Designing a minibinder against a Parabacteroides transposase/invertase

A phenylalanine sits in the middle of a helical patch on this Parabacteroides transposase/invertase (TIGR01784 family), with nonpolar side chains beside it and charged ones around the rim. The binder is a 64-residue helical protein. All structures and binding outcomes here come from computation, and none has been measured in an experiment.

Target sequence, possibly one domain of the protein: MANLSKDERILYDEALKRYRDYKNTIDYAEEKGVEKGIKIGKEKGKTEEQRLIAANFKKRGVNTEMIAQCTGLSIEEIDNL

Starting binder: SLSEEEILIILLQLFAKAVKGEVTEDDLDEIEEIAREVDDEDVAELARSIRRYAKRVLKARKAQ

Structure prediction before any mutation:
């Protein structure tokens, strides 16, 4: 049983809700056959900034599939970051 | 306190929203609050980088 403070529990519950909502959104997009999720093919300065941010998530141990689904980067691209 | 993993999940969701062009001013405020509240400076800088990206996306959308 966790010994979280009231404030910590509120933030934790919010994180879980956001994670579930986010996962459902991703699953829905995949179910509709949308391969075009968010892609890096829009080649702009934003693409480089996206890669830097994705690399930071990877460095901190965030799951590569989650990063790919959120960023539109392929798993291969994330593996090479 | 929340674990780093839990904070990272929140930040990832906000980043994804920005990548999709769906980020709002309220989202920017939330990211800034996270950056102020986390103890780990690397995570705080990550939050700030996401906010800069999201703010640029929001401004670009308003300019169209």
């Amino acid at each position: 049983m966790a010994n979280l403070s009231k404030d910590e529990r509120i933030l934790y519950d919010e994180a879980l809700k956001r994670y579930r909502d986010y996962k459902n959104t991703i699953d829905y997009a995949e179910e509709k056959g949308v391969e075009k999720g968010i892609k890096i093919g829009k080649e702009k300065g934003k693409t480089e900034e996206q890669r830097l941010i994705a690399a930071n998530f990877k460095k901190r141990g965030v799951n590569t599939e989650m990063i790919a689904q959120c960023t539109g980067l392929s798993i291969e691209e994330i593996d090479n970051l | 306190s929340l674990s780093e993993e839990e904070i990272l999940i929140i930040l990832l969701q906000l980043f994804a929203k920005a990548v999709k062009g769906e980020v709002t001013e309220d989202d920017l405020d939330e990211i800034e609050e996270i950056a102020r509240e986390v103890d780990d400076e690397d995570v705080a800088e990550l939050a700030r980088s996401i906010r800069r990206y999201a703010k640029r996306v929001l401004k670009a959308r308003k300019a169209q």

That central residue is the target's Phe57. The binder meets it with Leu8, Leu11, Leu12 and Phe15 from helix 1, and Leu46 and Ile50 from helix 3. Each variant is compared with the parent sequence, meaning the best design so far.

What does Phe15Ile do in helix 1? Result: predicted affinity is about the same, and the parent stays. The binder's phenylalanine lies against target Gln50, Ile53, Phe57 and Thr71, while the smaller isoleucine keeps only Ile53 and Phe57. Binder Leu12 and Leu46 pick up target Val62 and Ile53, respectively, which may compensate.

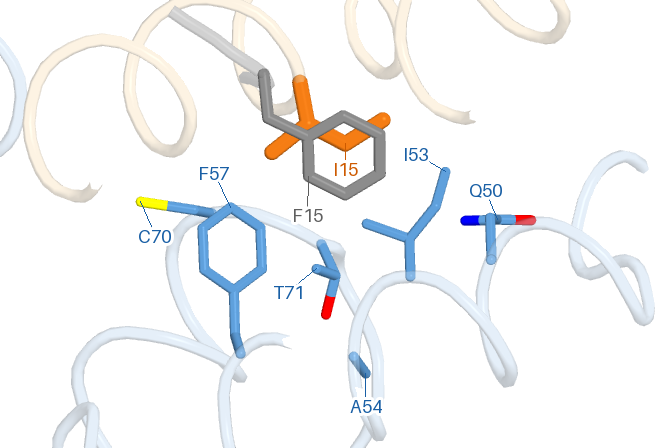
Phe15Ile with target Gln50, Ile53, Phe57 and Thr71, showing the old side chain in gray, the new one in orange and target residues in blue. These views use one predicted model apiece and draw its polar contacts as dashes; the description keeps to bonds found in a majority of the models.

How does Ala16Val fare, one position along? Result: predicted affinity falls sharply, and the variant is dropped. The binder's alanine rests on target Cys70, but with valine the model finds no reliable binding arrangement. Valine branches right next to the backbone, which may be awkward in a helix lying so close to the target.

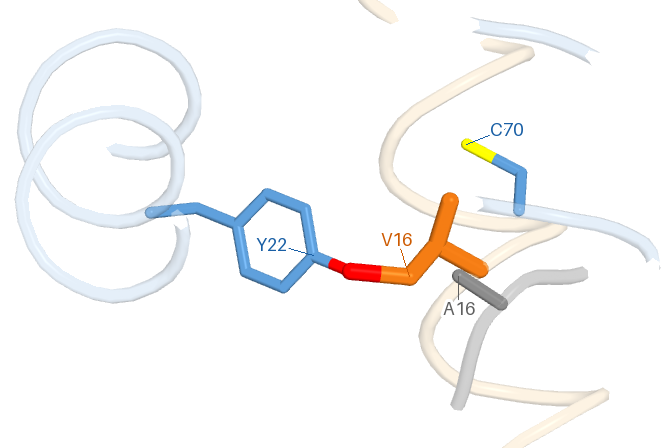
Ala16Val with target Tyr22 and Cys70.

What about Leu12Val with Gln13Leu? Result: the variant is predicted to bind more weakly and is not kept. Valine retains leucine's partners, target Phe57, Met66 and Cys70. Binder position 13, previously without a steady contact, now meets target Tyr12, Leu16 and Glu31, and the binder shifts. Either the shorter valine or the new greasy surface could be responsible.

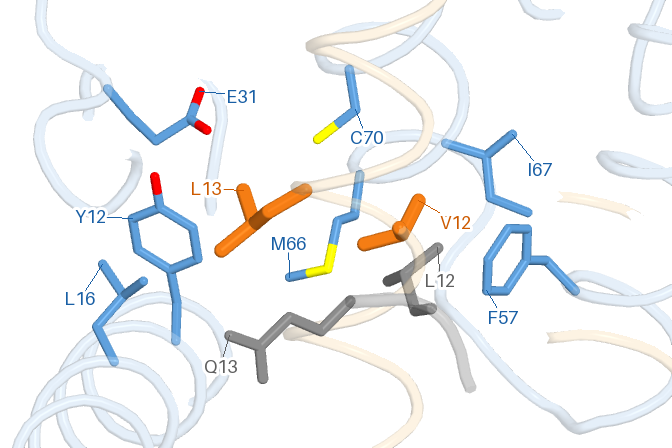
Leu12Val and Gln13Leu with target residues including Tyr12, Leu16, Phe57, Met66 and Cys70.

What happens with Leu12Met and, in helix 2, Glu30Tyr? Result: the pair is computed to be strongly unfavorable, so the parent stands. Flexible methionine adds target Val62 and Ile67 to leucine's contacts, but the binder moves and its Leu8 loses Val62. Neither residue at binder position 30 holds the target steadily. Longer reach need not mean better fit, although methionine cannot be blamed alone.

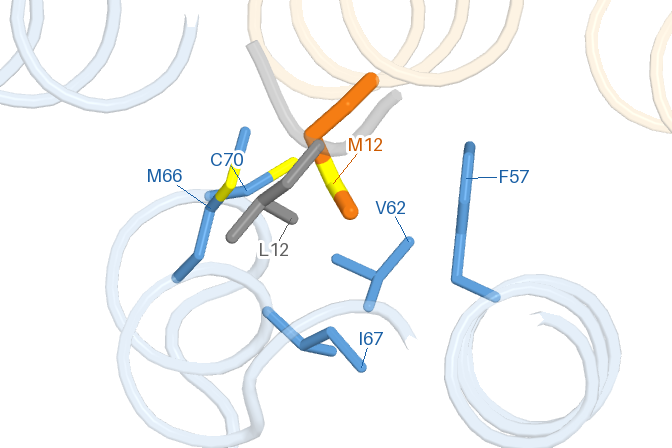
Leu12Met with target Phe57, Val62, Met66, Ile67 and Cys70.

What does Asp42Glu do in helix 3? Result: predicted affinity rises, and this becomes the parent sequence. The binder's aspartate forms a salt bridge with target Arg60, whereas glutamate bridges to both Lys59 and Arg60. Its extra methylene probably brings the negative charge within reach of both. Binder Ile9 also settles against target Met66.

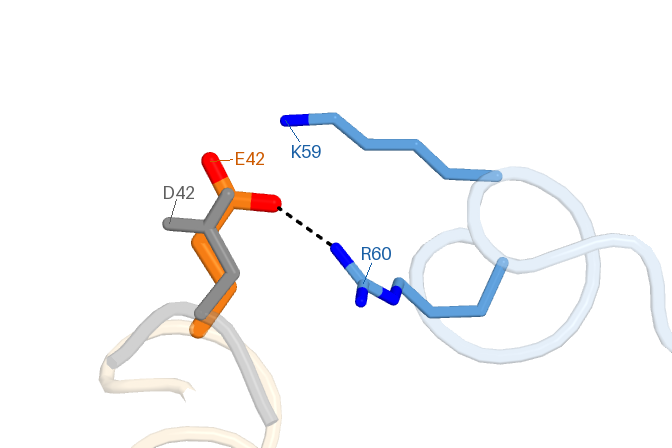
Asp42Glu with target Lys59 and Arg60.

How do Ala16Phe and Arg56Lys fare together? Result: the variant is less likely to bind, by the model, and is set aside. Phenylalanine still touches target Cys70, and lysine preserves arginine's salt bridge to target Glu49. Binder Tyr53 gains a hydrogen bond to target Gln50, but binder Val19 loses target Thr71. The rigid ring may disturb nearby packing, though lysine could also contribute.

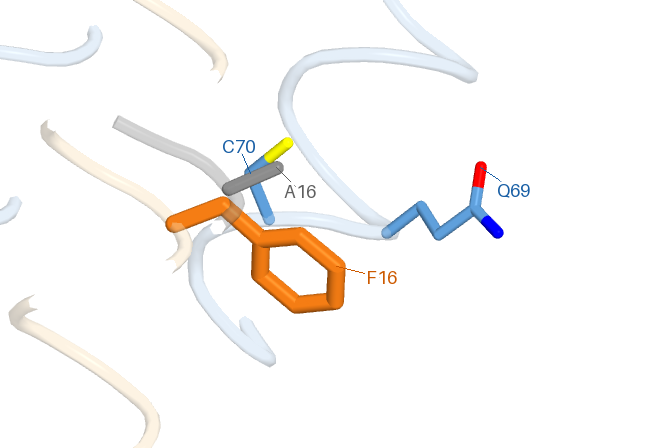
Ala16Phe with target Gln69 and Cys70.

What about Leu46Phe with Ile50Thr, both in helix 3? Result: predicted affinity decreases greatly, and neither is kept. Leucine contacts target Phe57, while the larger ring spreads across Ile53, Asn56 and Arg60 too. Threonine only grazes target Ile53, where isoleucine covered both Ile53 and Phe57. The binder repositions, its Glu6 meets target Tyr12, and its Asp40 loses a salt bridge to Arg60. Added bulk and lost nonpolar surface may both upset the central packing.

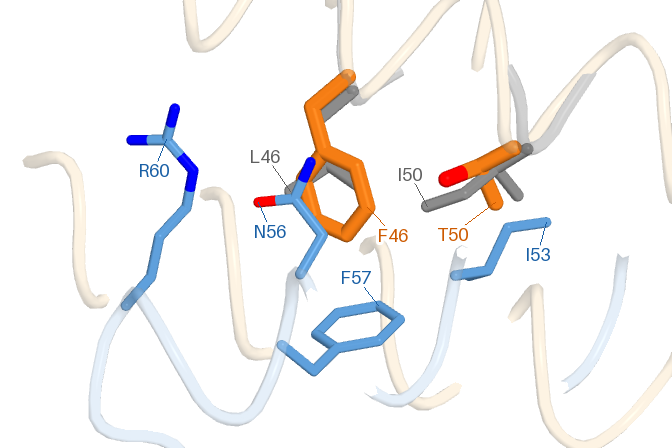
Leu46Phe and Ile50Thr with target Ile53, Asn56, Phe57 and Arg60, the old binder overlaid on the new pose.

What follows from Leu12His and Val43Ile? Result: the variant is predicted to bind far more weakly and is discarded. In the parent, binder Leu12 nestles among target Phe57, Met66, Ile67 and Cys70, while binder Val43 just brushes Arg60. The variant has no dependable pose. Polar histidine in a greasy hollow is the likelier cause, but it is not tested alone.

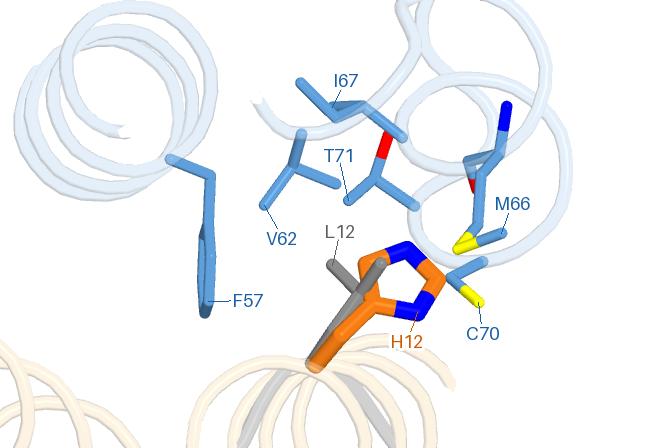
Leu12His overlaid on the earlier design's pose, with target residues including Phe57, Met66, Ile67 and Cys70.

What does Val57Thr do, late in helix 3? Result: predicted affinity hardly moves, and the parent stays. The binder's valine only skims target Lys46, and the similarly shaped, more polar threonine makes no lasting contact. There seems to be little to lose here.

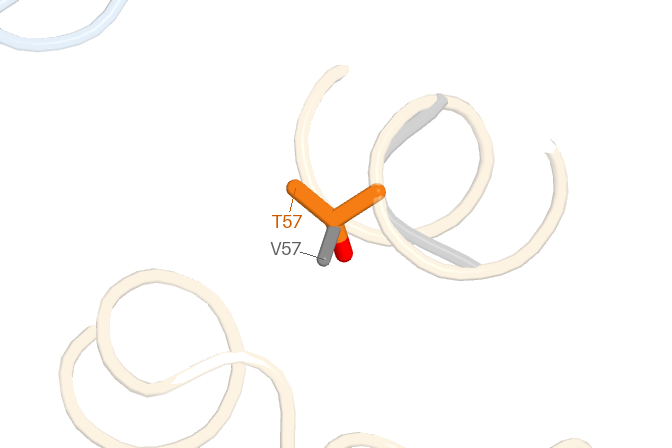
Val57Thr, the old binder overlaid on the new pose, with no target residue near enough to draw.

How does Asp40Glu fare in the loop before helix 3? Result: it is computed to be roughly neutral and is not adopted. The binder's aspartate forms a salt bridge with target Arg60, which glutamate scarcely touches, and binder Ile9 loses target Met66. This bridge appears dispensable, perhaps because binder Glu42 already pairs with the same arginine.

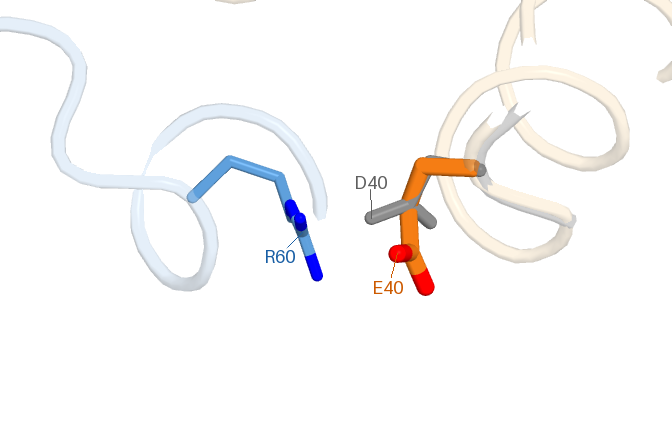
Asp40Glu with target Arg60, the old binder overlaid on the new pose.

What about Ala16Arg with Asp40Thr? Result: predicted affinity falls, so both are dropped. Arginine keeps alanine's contact with target Cys70, while uncharged threonine gives up the salt bridge to target Arg60. The binder shifts, bringing its Glu33 near target Glu8, where like charges may repel. Since losing that bridge alone seemed to cost little, arginine is a suspect, but the effects are not separated.

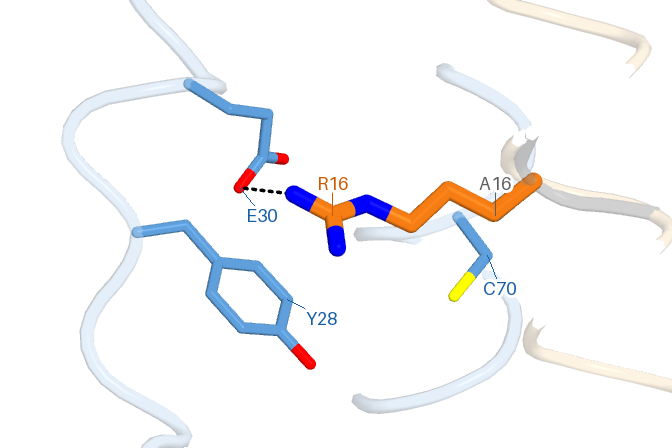
Ala16Arg with target Tyr28, Glu30 and Cys70, the old binder overlaid on the new pose.

What happens with Ile9Phe and Ala16Val? Result: the combination is computed to be highly unfavorable and is not kept. In the parent, binder Ile9 touches target Met66 and binder Ala16 touches Cys70, but the variant cannot be placed with confidence. Ala16Val did the same alone, so this says little about phenylalanine.

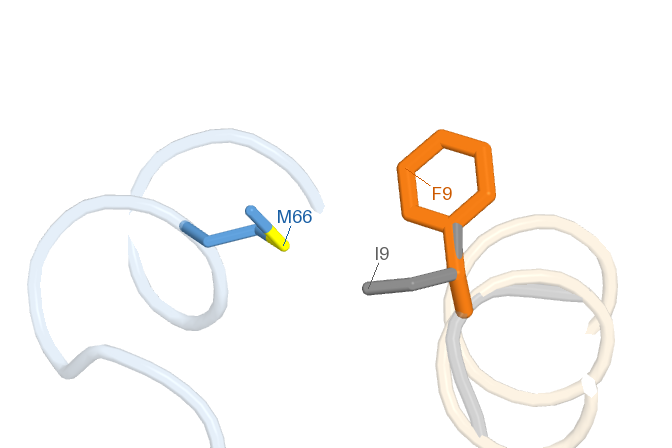
Ile9Phe overlaid on the earlier design's pose, with target Met66.

How do Val19Ile and Glu33Asp fare? Result: predicted affinity increases, and both enter the parent sequence. Isoleucine keeps valine's partners, target Gln50 and Thr71, and binder Tyr53 gains a hydrogen bond to Gln50. Binder position 33, in helix 2, has no steady contact either way. The extra carbon at position 19 may fill the edge of the interface better, though the credit belongs to the pair.

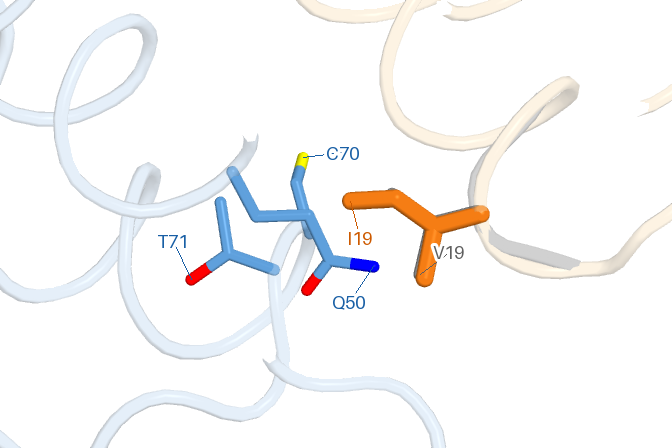
Val19Ile with target Gln50, Cys70 and Thr71, the old binder overlaid on the new pose.

What about Ala16Gln with Gly21Arg, in the loop after helix 1? Result: the variant is predicted to bind more tightly and becomes the parent. Glutamine retains the contact with target Cys70. It is neutral, flexible and unbranched near the backbone, which may let it fit where valine did not. Arginine, replacing a glycine with no steady contact, lies near the like charge of target Lys46. These contacts do not explain the gain.

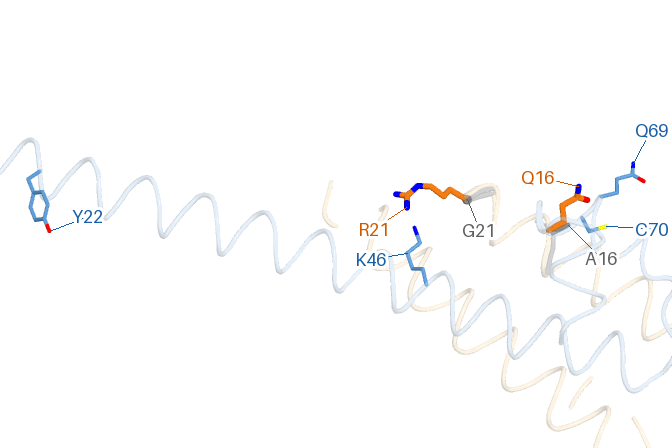
Ala16Gln and Gly21Arg with target Tyr22, Lys46, Gln69 and Cys70.

What do Leu8Pro and Tyr53Leu do? Result: the variant is much less likely to bind, by the model, and the parent stands. Binder Leu8 covers target Phe57, Arg60 and Val62, whereas proline only brushes Phe57 and Val62 and may distort helix 1. At binder position 53, leucine keeps target Glu49 and Ile53 but loses tyrosine's packing and hydrogen bond with Gln50. Binder Val43 now rests on Arg60, while binder Glu4 loses its salt bridge there. Both substitutions plausibly contribute.

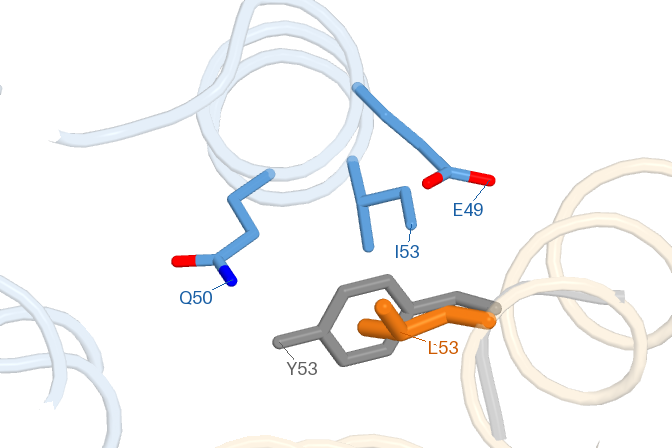
Tyr53Leu with target Glu49, Gln50 and Ile53, the old binder overlaid on the new pose.

How does Val57Thr fare alongside Arg61Ile? Result: predicted affinity is essentially unchanged, and neither is kept. Threonine grazes target Lys46, which valine does not steadily touch in this parent, and binder Tyr53 also reaches that lysine. Binder position 61 makes no regular contact before or after, so this end of helix 3 seems peripheral.

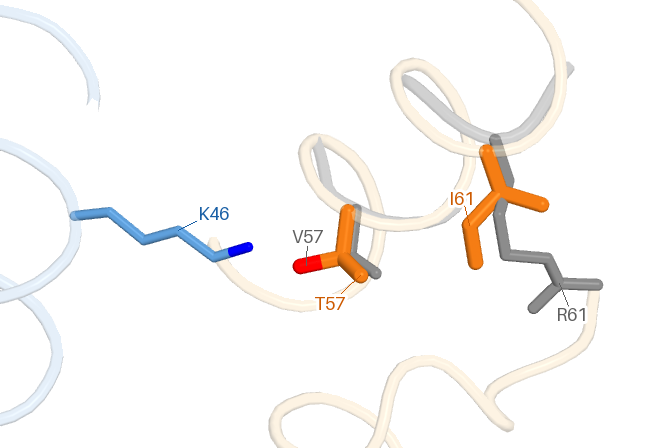
Val57Thr and Arg61Ile with target Lys46.

The best design overall carries Ala16Gln, Val19Ile, Gly21Arg, Glu33Asp and Asp42Glu. It is predicted to bind much more tightly than the starting binder, and its interface is modelled with confidence.

Final binder: SLSEEEILIILLQLFQKAIKREVTEDDLDEIEDIAREVDDEEVAELARSIRRYAKRVLKARKAQ

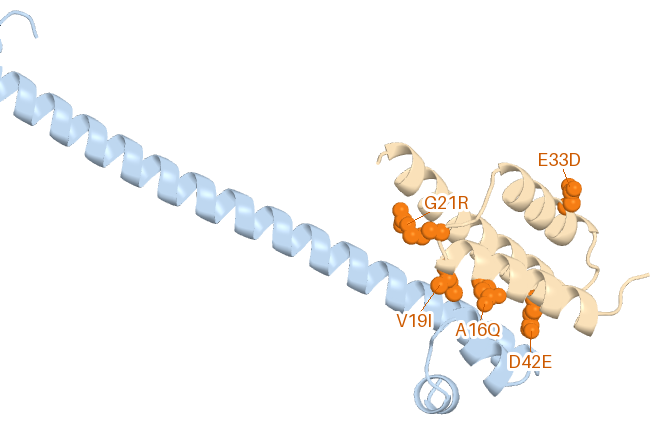
The final complex, with the target in pale blue, the binder in pale orange and side chains that differ from the start as orange spheres.

The predictions favor a nonpolar core around target Phe57, built from binder Leu8, Leu11, Leu12, Leu46 and Ile50, plus phenylalanine or isoleucine at position 15. At its edges, they favor binder Ile19 against target Gln50 and Thr71, and binder Tyr53 hydrogen bonding to Gln50. Near target Cys70, binder position 16 accommodates alanine or, alongside Arg21, glutamine. The clearest single gain is binder Glu42, an acid long enough to reach target Lys59 and Arg60, while binder Arg56 pairs with target Glu49 on the opposite rim.

The clearest thing to avoid is valine at binder position 16. On the weaker evidence of paired substitutions, the predictions also disfavor phenylalanine or arginine there, replacing Leu12, putting proline at position 8, shrinking Tyr53, and adding bulk at position 46 together with polarity at position 50.